Designing a minibinder against 1-acylglycerol-3-phosphate O-acyltransferase

The surface covered by this binder combined an exposed strand near the target's N-terminus with a neighbouring patch of helices and loops, rich in aromatic and aliphatic side chains. The target was 1-acylglycerol-3-phosphate O-acyltransferase, an enzyme of phospholipid synthesis.

Target sequence: MWGLTGRLTVTGQEAMPPYGPLLVASNHLSFNDAGTLVVALPREIIFLAKKELWQNPIGRFYCNAVGAVPLDRQRGGGGALRYALAALQEDKAVLMFPEGGISPTSQLQRGKTGLAWLALKTQAPILPVGIAGTEKFASWHMPVPLASWQVTIGTPFTPPHIEGRVTDALLNSVTDMVMQRIAALVPESYRGVYADSLRPRVVSPRGTSSAEQ

Starting 70-residue binder: MARDRFDRRLSRSDTGTDRLERKFAKFFQFIRKRYFKKYKRSKDSGDSSSIDYDVSDLIIFFLLILRAAA

A model of the two together, with the target as the first chain:
């Protein structure tokens, strides 16, 4: 009789810095992920979205309700990256999905480098977040089965210091660090192209040791 | 003179169909406040590193968004 009843388990909220600049990086499984993260994270989050999402009623109502900021994209200098840079300089938390879109397979895809560039330029800490289960939003098929969504907040880490131009090699390296941290926060079936990066008979120290130490 | 550079875009959508938008925003904010209140209570009692939330309101919110497109 609770056909819409479900559970969201949020783990690790105490790890989220309460103030200061922050880049929140999450995998992306469903249109409802941004809203789910905004309610699950104990801090105000700026979510930047393409202004084209406001062209239809679903995008407009959803993005306005969750407080997404519409961006007019430009080639080259990127309005989205410039806006995010300004927000980080004002000590805001900015949510990004490094995959660049919803995964069609519900498994991690290769990350894009925009978040890494922002992290290197601002030296803002990066907070990896794993989300699971939200792809099953419209798959209720029994009166008893409940949504079982998970948000797992990892340990924030800082990007390497740079003294010059941000090279492509450094961008790719930081991107892979971020994606591997997200992969460690989701169940194995969600890890996609990063599944093998966590395979060696690893006792948990590898994932955690890189963050806190 | 130095102002929030996205305030003007939000005010532009104020006419016509935006009453429904404001209702969705209020509903989402109510959900968000309820989640934050539970987080604060759990933090104050010092229990467990994870919190379970009932997502019935959040699911209803998402379903209403999808219906508004139909």
């Amino acid at each position: 009789m609770w056909g819409l009843t479900g559970r969201l388990t949020v783990t690790g909220q105490e790890a989220m810095p309460p103030y200061g600049p922050l880049l929140v990086a999450s995998n992306h499984l469903s249109f409802n992920d941004a809203g789910t993260l905004v309610v699950a994270l104990p801090r105000e989050i700026i979510f930047l979205a393409k202004k084209e999402l406001w062209q239809n009623p679903i995008g407009r109502f959803y993005c306005n309700a969750v407080g997404a900021v519409p961006l007019d994209r430009q080639r080259g200098g990127g309005g989205a990256l410039r806006y995010a840079l300004a927000a980080l300089q004002e000590d805001k938390a900015v949510l990004m999905f490094p995959e660049g879109g919803i995964s069609p397979t519900s498994q991690l895809q290769r990350g894009k480098t925009g978040l890494a560039w922002l992290a290197l330029k601002t030296q803002a800490p990066i907070l990896p977040v794993g989300i699971a289960g939200t792809e099953k939003f419209a798959s209720w098929h029994m009166p008893v089965p409940l949504a079982s969504w998970q948000v797992t907040i990892g340990t924030p880490f800082t990007p390497p210091h740079i003294e010059g131009r941000v090279t492509d090699a450094l961008l790719n390296s930081v991107t892979d660090m971020v994606m591997q941290r997200i992969a460690a926060l989701v169940p194995e079936s969600y890890r996609g192209v990063y599944a093998d990066s966590l395979r060696p008979r690893v006792v948990s120290p590898r994932g955690t040791s890189s963050a806190e130490q | 003179m130095a102002r929030d550079r996205f305030d003007r875009r939000l005010s532009r959508s104020d006419t016509g169909t935006d009453r429904l938008e404001r209702k969705f925003a209020k509903f989402f904010q109510f959900i968000r406040k309820r989640y934050f209140k539970k987080y604060k209570r759990s933090k104050d009692s010092g229990d467990s590193s994870s919190i379970d939330y009932d997502v019935s309101d959040l699911i209803i919110f998402f379903l209403l968004i999808l219906r508004a497109a139909a």

The binder laid its short strand alongside target residues Leu8 to Val10. Its second helix ran past the target's Phe61, Val39 and Pro42, while its third reached the target's Phe31, Tyr62, Phe137 and Trp149. Nothing was measured in a laboratory: all structures and outcomes here were computed. Each trial added mutations to the baseline, meaning the best binder up to that point.

Trial 1. The Arg5Glu/Phe6Tyr/Ile51Val mutant was classed as neutral for predicted affinity, and the starting design remained the baseline. In the binder's first helix, Arg5 and Phe6 had rested on target Tyr83, whereas their replacements made no lasting contact. On the binder strand, Val51 kept the backbone hydrogen bond to target Val10, a bond that needs no particular side chain. Binder Ser56 also gained a hydrogen bond to target Thr5. The first helix's contacts therefore looked dispensable.

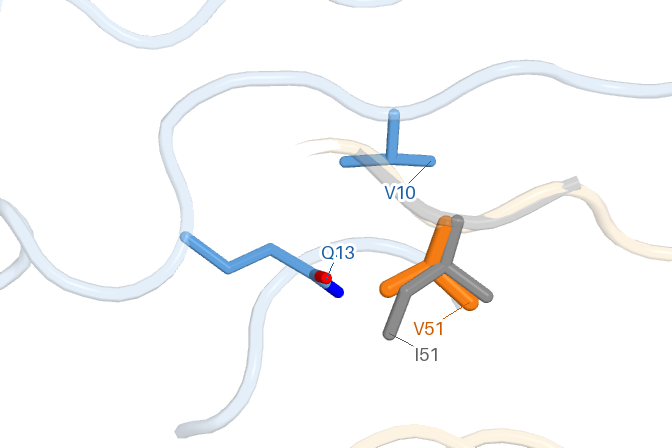
Ile51Val beside target Val10 and Gln13, with the old side chain in gray, the new one in orange and target residues in blue. Dashes in these pictures mark polar contacts in a single prediction; the description keeps to bonds found in a majority of the models.

Trial 2. Set against the baseline, Tyr35Pro/Ile60Gln/Leu63Phe was predicted to bind far more weakly. Binder Tyr35, in the second helix, had lain against target Val39. In the third helix, Ile60 and Leu63 had touched target Leu4, with Leu63 also reaching Phe137. The variant could not be placed reliably, so its new contacts were unknown. Proline lacks the amide hydrogen that a helix needs, making it a plausible culprit, though the other mutations may have contributed.

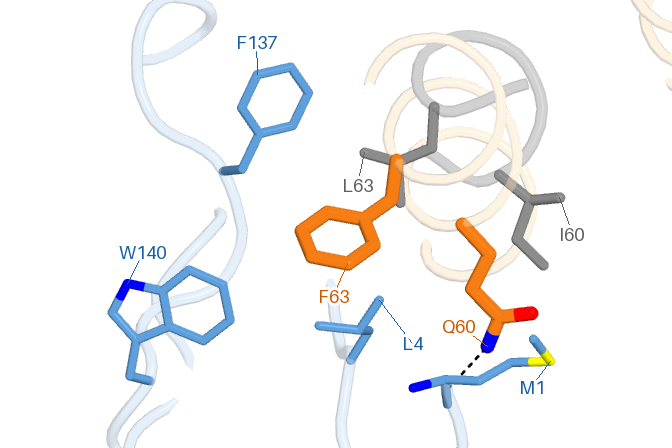
Leu63Phe and Ile60Gln with target Met1, Leu4, Phe137 and Trp140.

Trial 3. In the model, Asp54Met/Val55Leu/Phe62His appeared to leave the binder much worse at binding, with no dependable pose. Binder Asp54, at the strand's end, had only grazed target Gly6, while Val55 had bonded to that residue's backbone and leaned on Arg7 and Leu8. In the third helix, binder Phe62 had sat among target Phe31, Asn32, Tyr62, Phe137 and Trp149. A smaller, more polar histidine probably suited that largely aromatic pocket poorly, but its effect was not isolated.

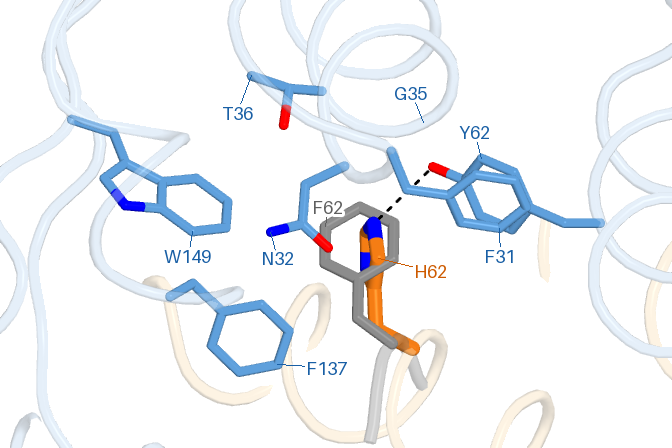
Phe62His among target Phe31, Asn32, Gly35, Thr36, Tyr62, Phe137 and Trp149.

Trial 4. The binder with Phe24Leu/Leu63Arg/Leu66Ile was predicted to outbind the baseline and became the new one. In the second helix, Leu24 kept the old ring's contact with target Phe61. In the third, Arg63 gave up target Leu4 but stayed on Phe137, and Ile66 gave up target Ile58 but held Phe31 and Phe137. Elsewhere, binder Asp18 formed a salt bridge with target Arg60, Ala25 met target Ala65, and Ser50 hydrogen-bonded to target Thr11, while binder Phe6 left target Tyr83. The gain may have come from better overall seating, and no single mutation could claim it.

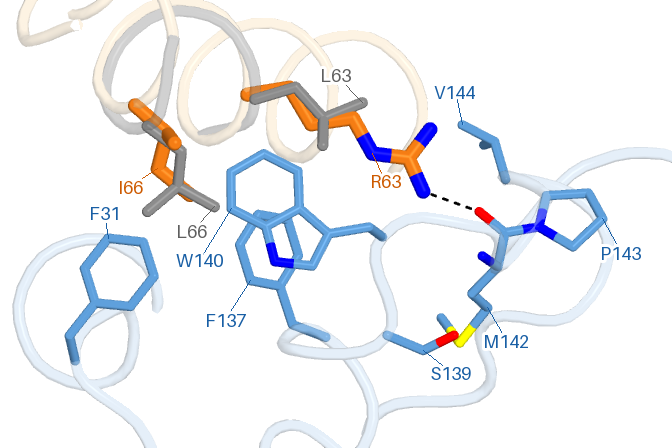
Leu63Arg and Leu66Ile near target Phe31, Phe137, Trp140 and Met142.

Trial 5. For Phe62Leu/Ile65Met, the computed result was a large loss of binding relative to the baseline. Binder Leu62 still reached target Asn32, Tyr62 and Trp149, but lost Phe31, Gly35 and Phe137. One turn along the helix, Met65 kept target Phe61 and Tyr62 but lost Ile58. The binder's Asp18 salt bridge went too, as did Leu24's contact with target Phe61. Together with the histidine variant, this suggested that the pocket needed a full phenyl ring, although Met65 could have shared the blame.

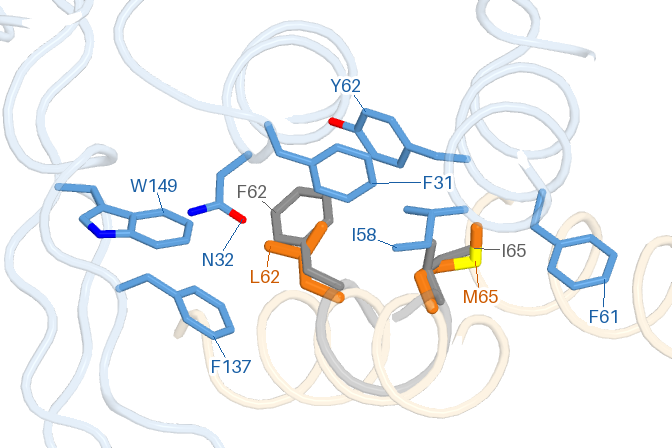
Phe62Leu and Ile65Met with target Phe31, Asn32, Ile58, Phe61, Tyr62, Phe137 and Trp149.

Trial 6. After Asp54Tyr/Leu58Gln/Phe61Tyr, the binder showed a steep fall in predicted affinity, and no trustworthy complex emerged. Binder Asp54 had been at the fringe of target Thr5 and Gly6. In the third helix, Leu58 had covered target Thr36 and Val39, and the binder's Phe61 had nestled against target Tyr62, Ala65 and Val66. Both helix mutations brought polar groups to mostly nonpolar surfaces, where they may have lacked hydrogen-bonding partners.

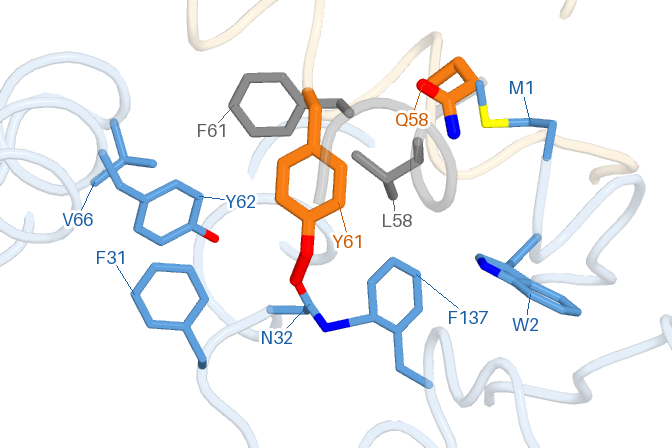
Phe61Tyr and Leu58Gln with target residues including Phe31, Asn32, Tyr62, Val66 and Phe137.

Trial 7. The prediction classed Tyr39Gly/Ile51Val/Ile65Val as strongly affinity-reducing and left the binder's position uncertain. Binder Tyr39, late in the second helix, had touched target Gln13 and Pro42, and Ile65 had lain against target Ile58, Phe61 and Tyr62. Since Ile51Val had been tolerated in trial 1, suspicion fell on the other two. Glycine removes a side chain entirely and tends to loosen a helix, while valine has less reach than isoleucine.

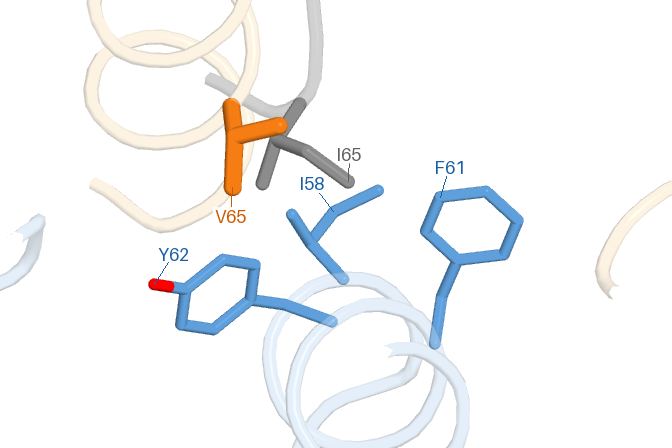
Ile65Val beside target Ile58, Phe61 and Tyr62.

Trial 8. Compared with the baseline, Thr17Asp/Ser42Ala was modelled as binding more tightly, so both second-helix mutations were carried forward. Binder Asp17 touched target Phe61 as threonine had, and neither Ser42 nor Ala42 made steady contact. The differences lay elsewhere: binder Arg32 and Asp52 formed salt bridges with target Glu44 and Arg7, respectively, and Tyr35 reached target Leu8, while Ser50 lost its bond to target Thr11. The mutated residues' own contacts did not explain the gain. One possibility was a steadier helix, since aspartate suits a helix's beginning and alanine favors helical structure.

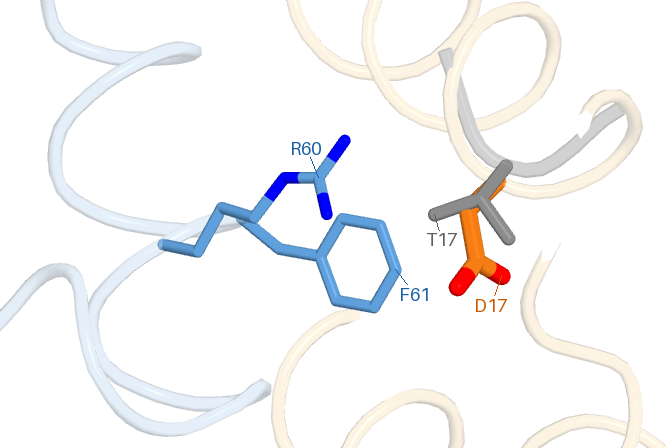
Thr17Asp near target Arg60 and Phe61.

Trial 9. Ser49Glu/Ile51Val/Val55Ile appeared to leave modelled binding no better or worse, and was not kept. Binder Glu49, in the loop before the strand, preserved the backbone bond to target Gly12, and Val51 preserved the one to Val10. Ile55 retained valine's backbone bond to target Gly6 and its packing there and on Arg7, Leu8 and Trp149. Some contacts slipped, including the salt bridge from binder Arg32 to target Glu44, which suggested that this bridge was not essential.

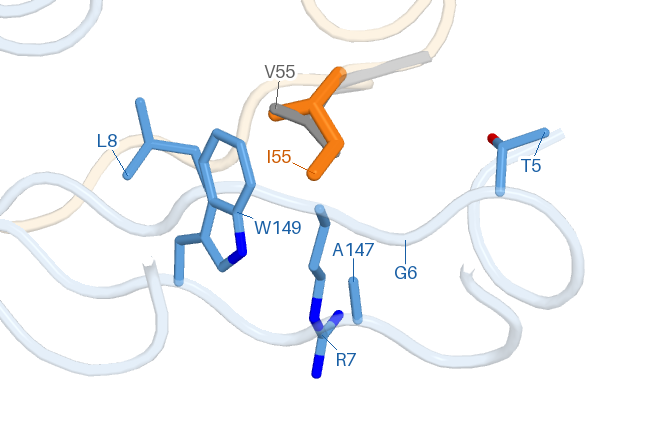
Val55Ile with target Thr5, Gly6, Arg7, Leu8, Ala147 and Trp149.

Trial 10. The binder carrying Gln29Asp/Tyr35Asp underperformed the baseline in predicted binding. Position 29, in the second helix, had no steady contact before or after. Binder Tyr35 had spanned target Leu8 and Val39, whereas Asp35 merely brushed Val39. Binder Arg32 also lost target Val39 and Glu44, and Arg63 lost target Phe137. A short, charged side chain was probably a poor substitute for a ring on this hydrophobic spot, and the added aspartates may also have weakened the helix.

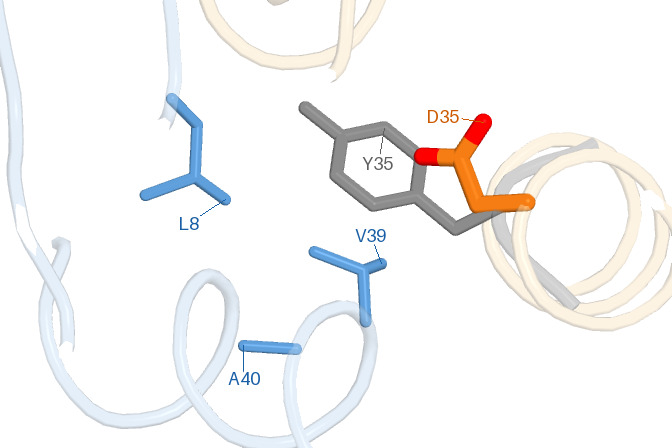
Tyr35Asp beside target Leu8, Val39 and Ala40.

Trial 11. With Ser49Tyr/Ala69Leu, computed binding fell far below the baseline. Binder Tyr49 kept the backbone bond to target Gly12 and added packing against it. At the end of the third helix, Ala69 had fitted against target Pro57 and Ile58, but Leu69 touched Ile58 and Phe61 instead. Binder Leu24 lost that same target Phe61, and Tyr35 lost target Leu8. The leucine may have nudged the helices out of place, though these shifts did not clearly explain so large a drop.

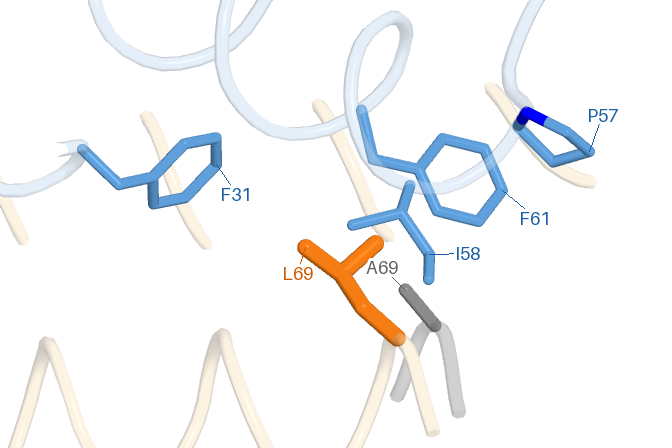
Ala69Leu with target Phe31, Pro57, Ile58 and Phe61.

Trial 12. Glu21Asp/Ala69Lys brought a loss in predicted affinity relative to the baseline. From the second helix, binder Glu21 had made a salt bridge with target Arg60 and a hydrogen bond to Asn64. Asp21 kept only the contact with target Phe61, presumably because it carried the same charge on too short a side chain. Binder Lys69 held target Ile58 but lost Pro57, and binder Phe62 lost target Phe31. Either mutation could have been costly.

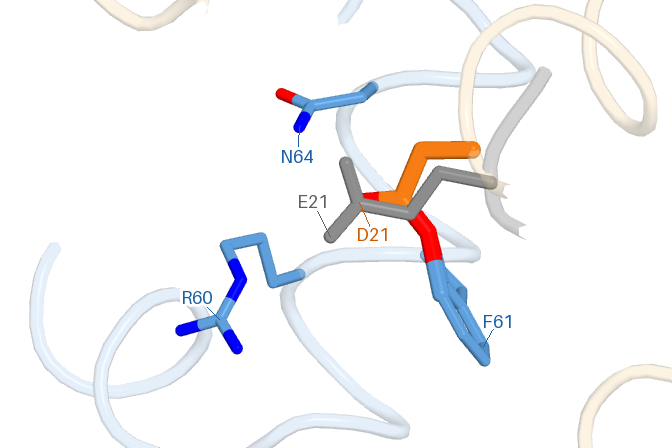
Glu21Asp near target Arg60, Phe61 and Asn64.

Trial 13. The Arg32Tyr/Tyr39Ile/Tyr53Gly mutant was classed as sharply reducing predicted affinity, and it had no convincing placement. Binder Arg32 had lain across target Val38 and Val39 while pairing with Glu44, and Tyr39 had covered target Gln13 and Pro42. On the strand, binder Tyr53 had bonded to the backbone of target Leu8, rested on Val10 and hydrogen-bonded to Gln13. Glycine there removed the ring and may have destabilized the strand, but all three mutations disturbed contact residues.

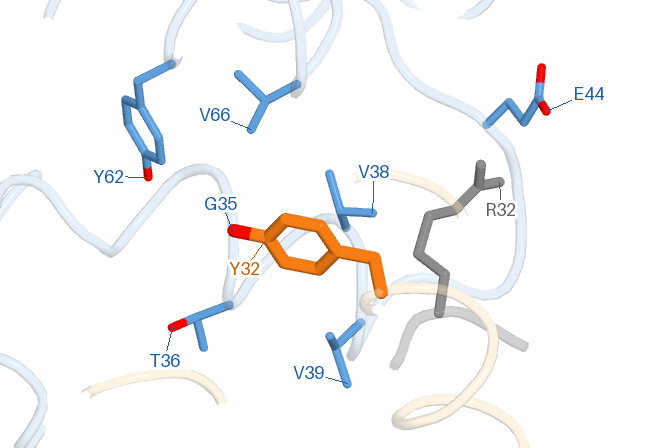
Arg32Tyr with target residues including Val38, Val39 and Glu44.

Trial 14. Phe36Arg/Arg63Lys was predicted to bind about as well as the baseline, which stayed in place. In the second helix, Arg36 touched target Pro42 as phenylalanine had. In the third, Lys63 kept target Phe137, added Trp140 and hydrogen-bonded to the backbone of Met142, while binder Ser56 lost target Thr5. Both sites seemed to accept a long basic residue, whose carbon chain can pack while its charged tip stays exposed. The added contacts brought no net predicted gain.

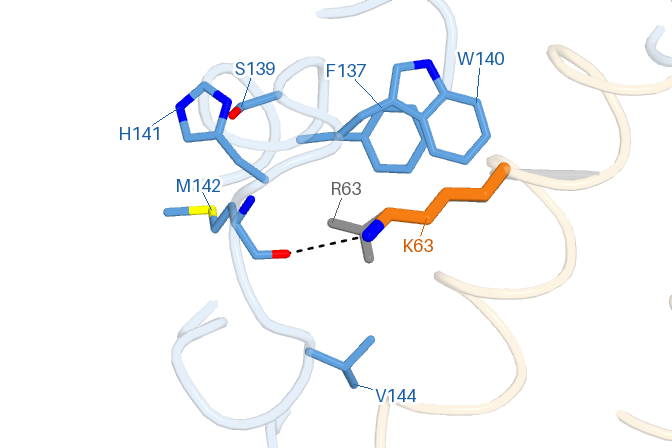
Arg63Lys with target Phe137, Ser139, Trp140, His141, Met142 and Val144.

Trial 15. In the model, Tyr53Phe/Leu58Ile/Ala69Phe made binding much worse and yielded no reliable pose. Binder Phe53 lacked the hydroxyl that had probably bonded to target Gln13. Ile58 changed the branching of the binder residue that had covered target Thr36 and Val39, and Phe69 put a ring where alanine had met target Pro57 and Ile58. Even the two conservative swaps could not be assumed harmless, since their effects were not separated from that of Phe69.

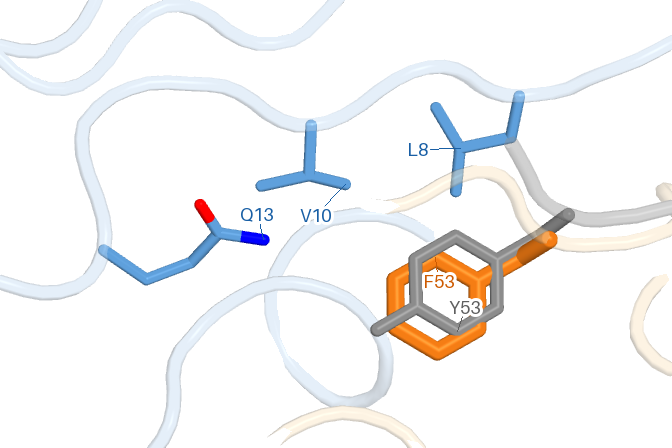
Tyr53Phe beside target Leu8, Val10 and Gln13.

Trial 16. The binder with Asp54Ser/Ala69Pro fell far short of the baseline in predicted binding, and its pose was uncertain. In this baseline, binder Asp54 had hydrogen-bonded to target Thr5. Aspartate just ahead of a helix often caps it, but serine can too, so capping alone was an unconvincing explanation. Proline may have distorted the end of the binder helix facing target Pro57 and Ile58.

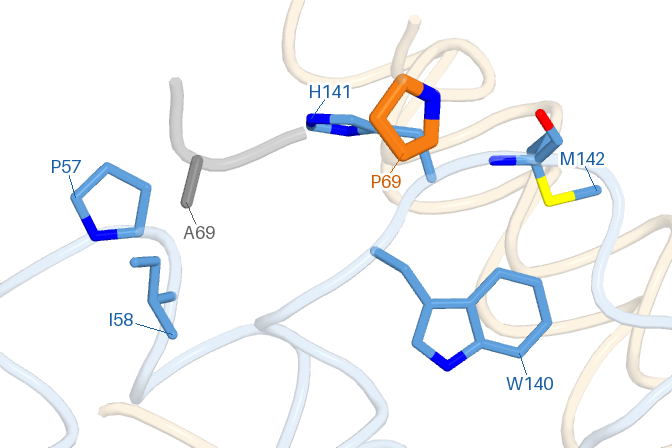
Ala69Pro, with the variant laid onto the earlier design's pose, near target Pro57, Ile58, Trp140, His141 and Met142.

Trial 17. For Leu24Ala/Ala69Trp, the computed outcome was weaker binding than the baseline. Binder Ala24 no longer reached target Phe61 and only skimmed Ala65, so it was probably too small. Trp69 kept target Ile58 and exchanged Pro57 for Leu53 and Gly59, while binder Ala68 moved from target Phe61 to Ile58. The salt bridge from binder Asp52 to target Arg7 also went. The drop was milder than with the leucine or phenylalanine variants at position 69, so bulk there could not alone explain the outcomes.

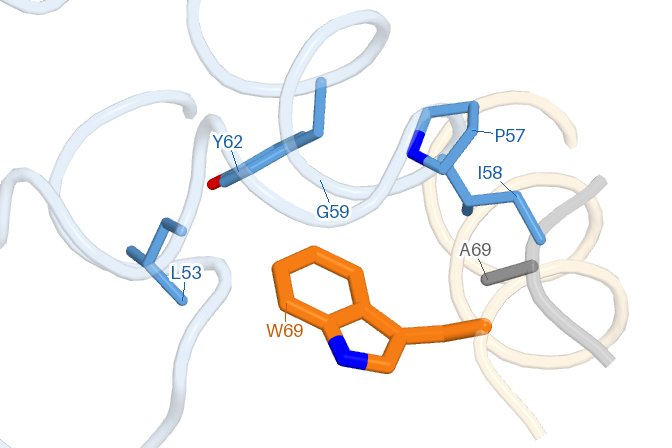
Ala69Trp with target Leu53, Pro57, Ile58, Gly59 and Tyr62.

The best design overall was that of trial 8, carrying Thr17Asp/Phe24Leu/Ser42Ala/Leu63Arg/Leu66Ile. It was predicted to bind better than the starting design, with a confidently modelled interface.

Final binder: MARDRFDRRLSRSDTGDDRLERKLAKFFQFIRKRYFKKYKRAKDSGDSSSIDYDVSDLIIFFRLIIRAAA

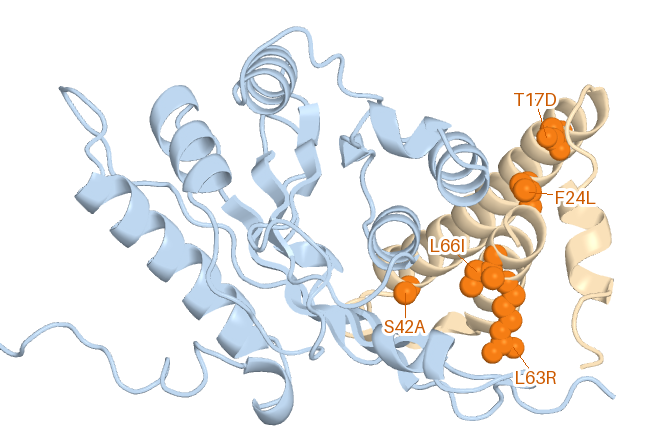
The whole final complex, with the target in pale blue, the binder in pale orange and side chains that differ from the start as orange spheres.

Although mutations were always tested in groups, the predictions favored a recognizable binder. Its backbone paired with the target strand through binder positions 49, 51, 53 and 55, with valine or isoleucine acceptable at 51 and 55, and Tyr53 and Asp54 best retained. Its third helix placed Phe62 in the target's aromatic pocket, supported by hydrophobic Leu58, Phe61, Ile65 and Ile66, with arginine or lysine at 63 and alanine at 69. Its second helix offered leucine at 24 to target Phe61, tyrosines at 35 and 39, and a glutamate at 21 long enough to reach target Arg60. Binder Phe28 lay on target Val38, Val39 and Val66 but was never varied.

The predictions weighed against shrinking those packing residues or making them more polar, replacing Ala69, and putting proline or glycine into the contacting helices and strand. What they favored for this target was a paired strand beside closely fitted hydrophobic side chains, with charged residues around the rim.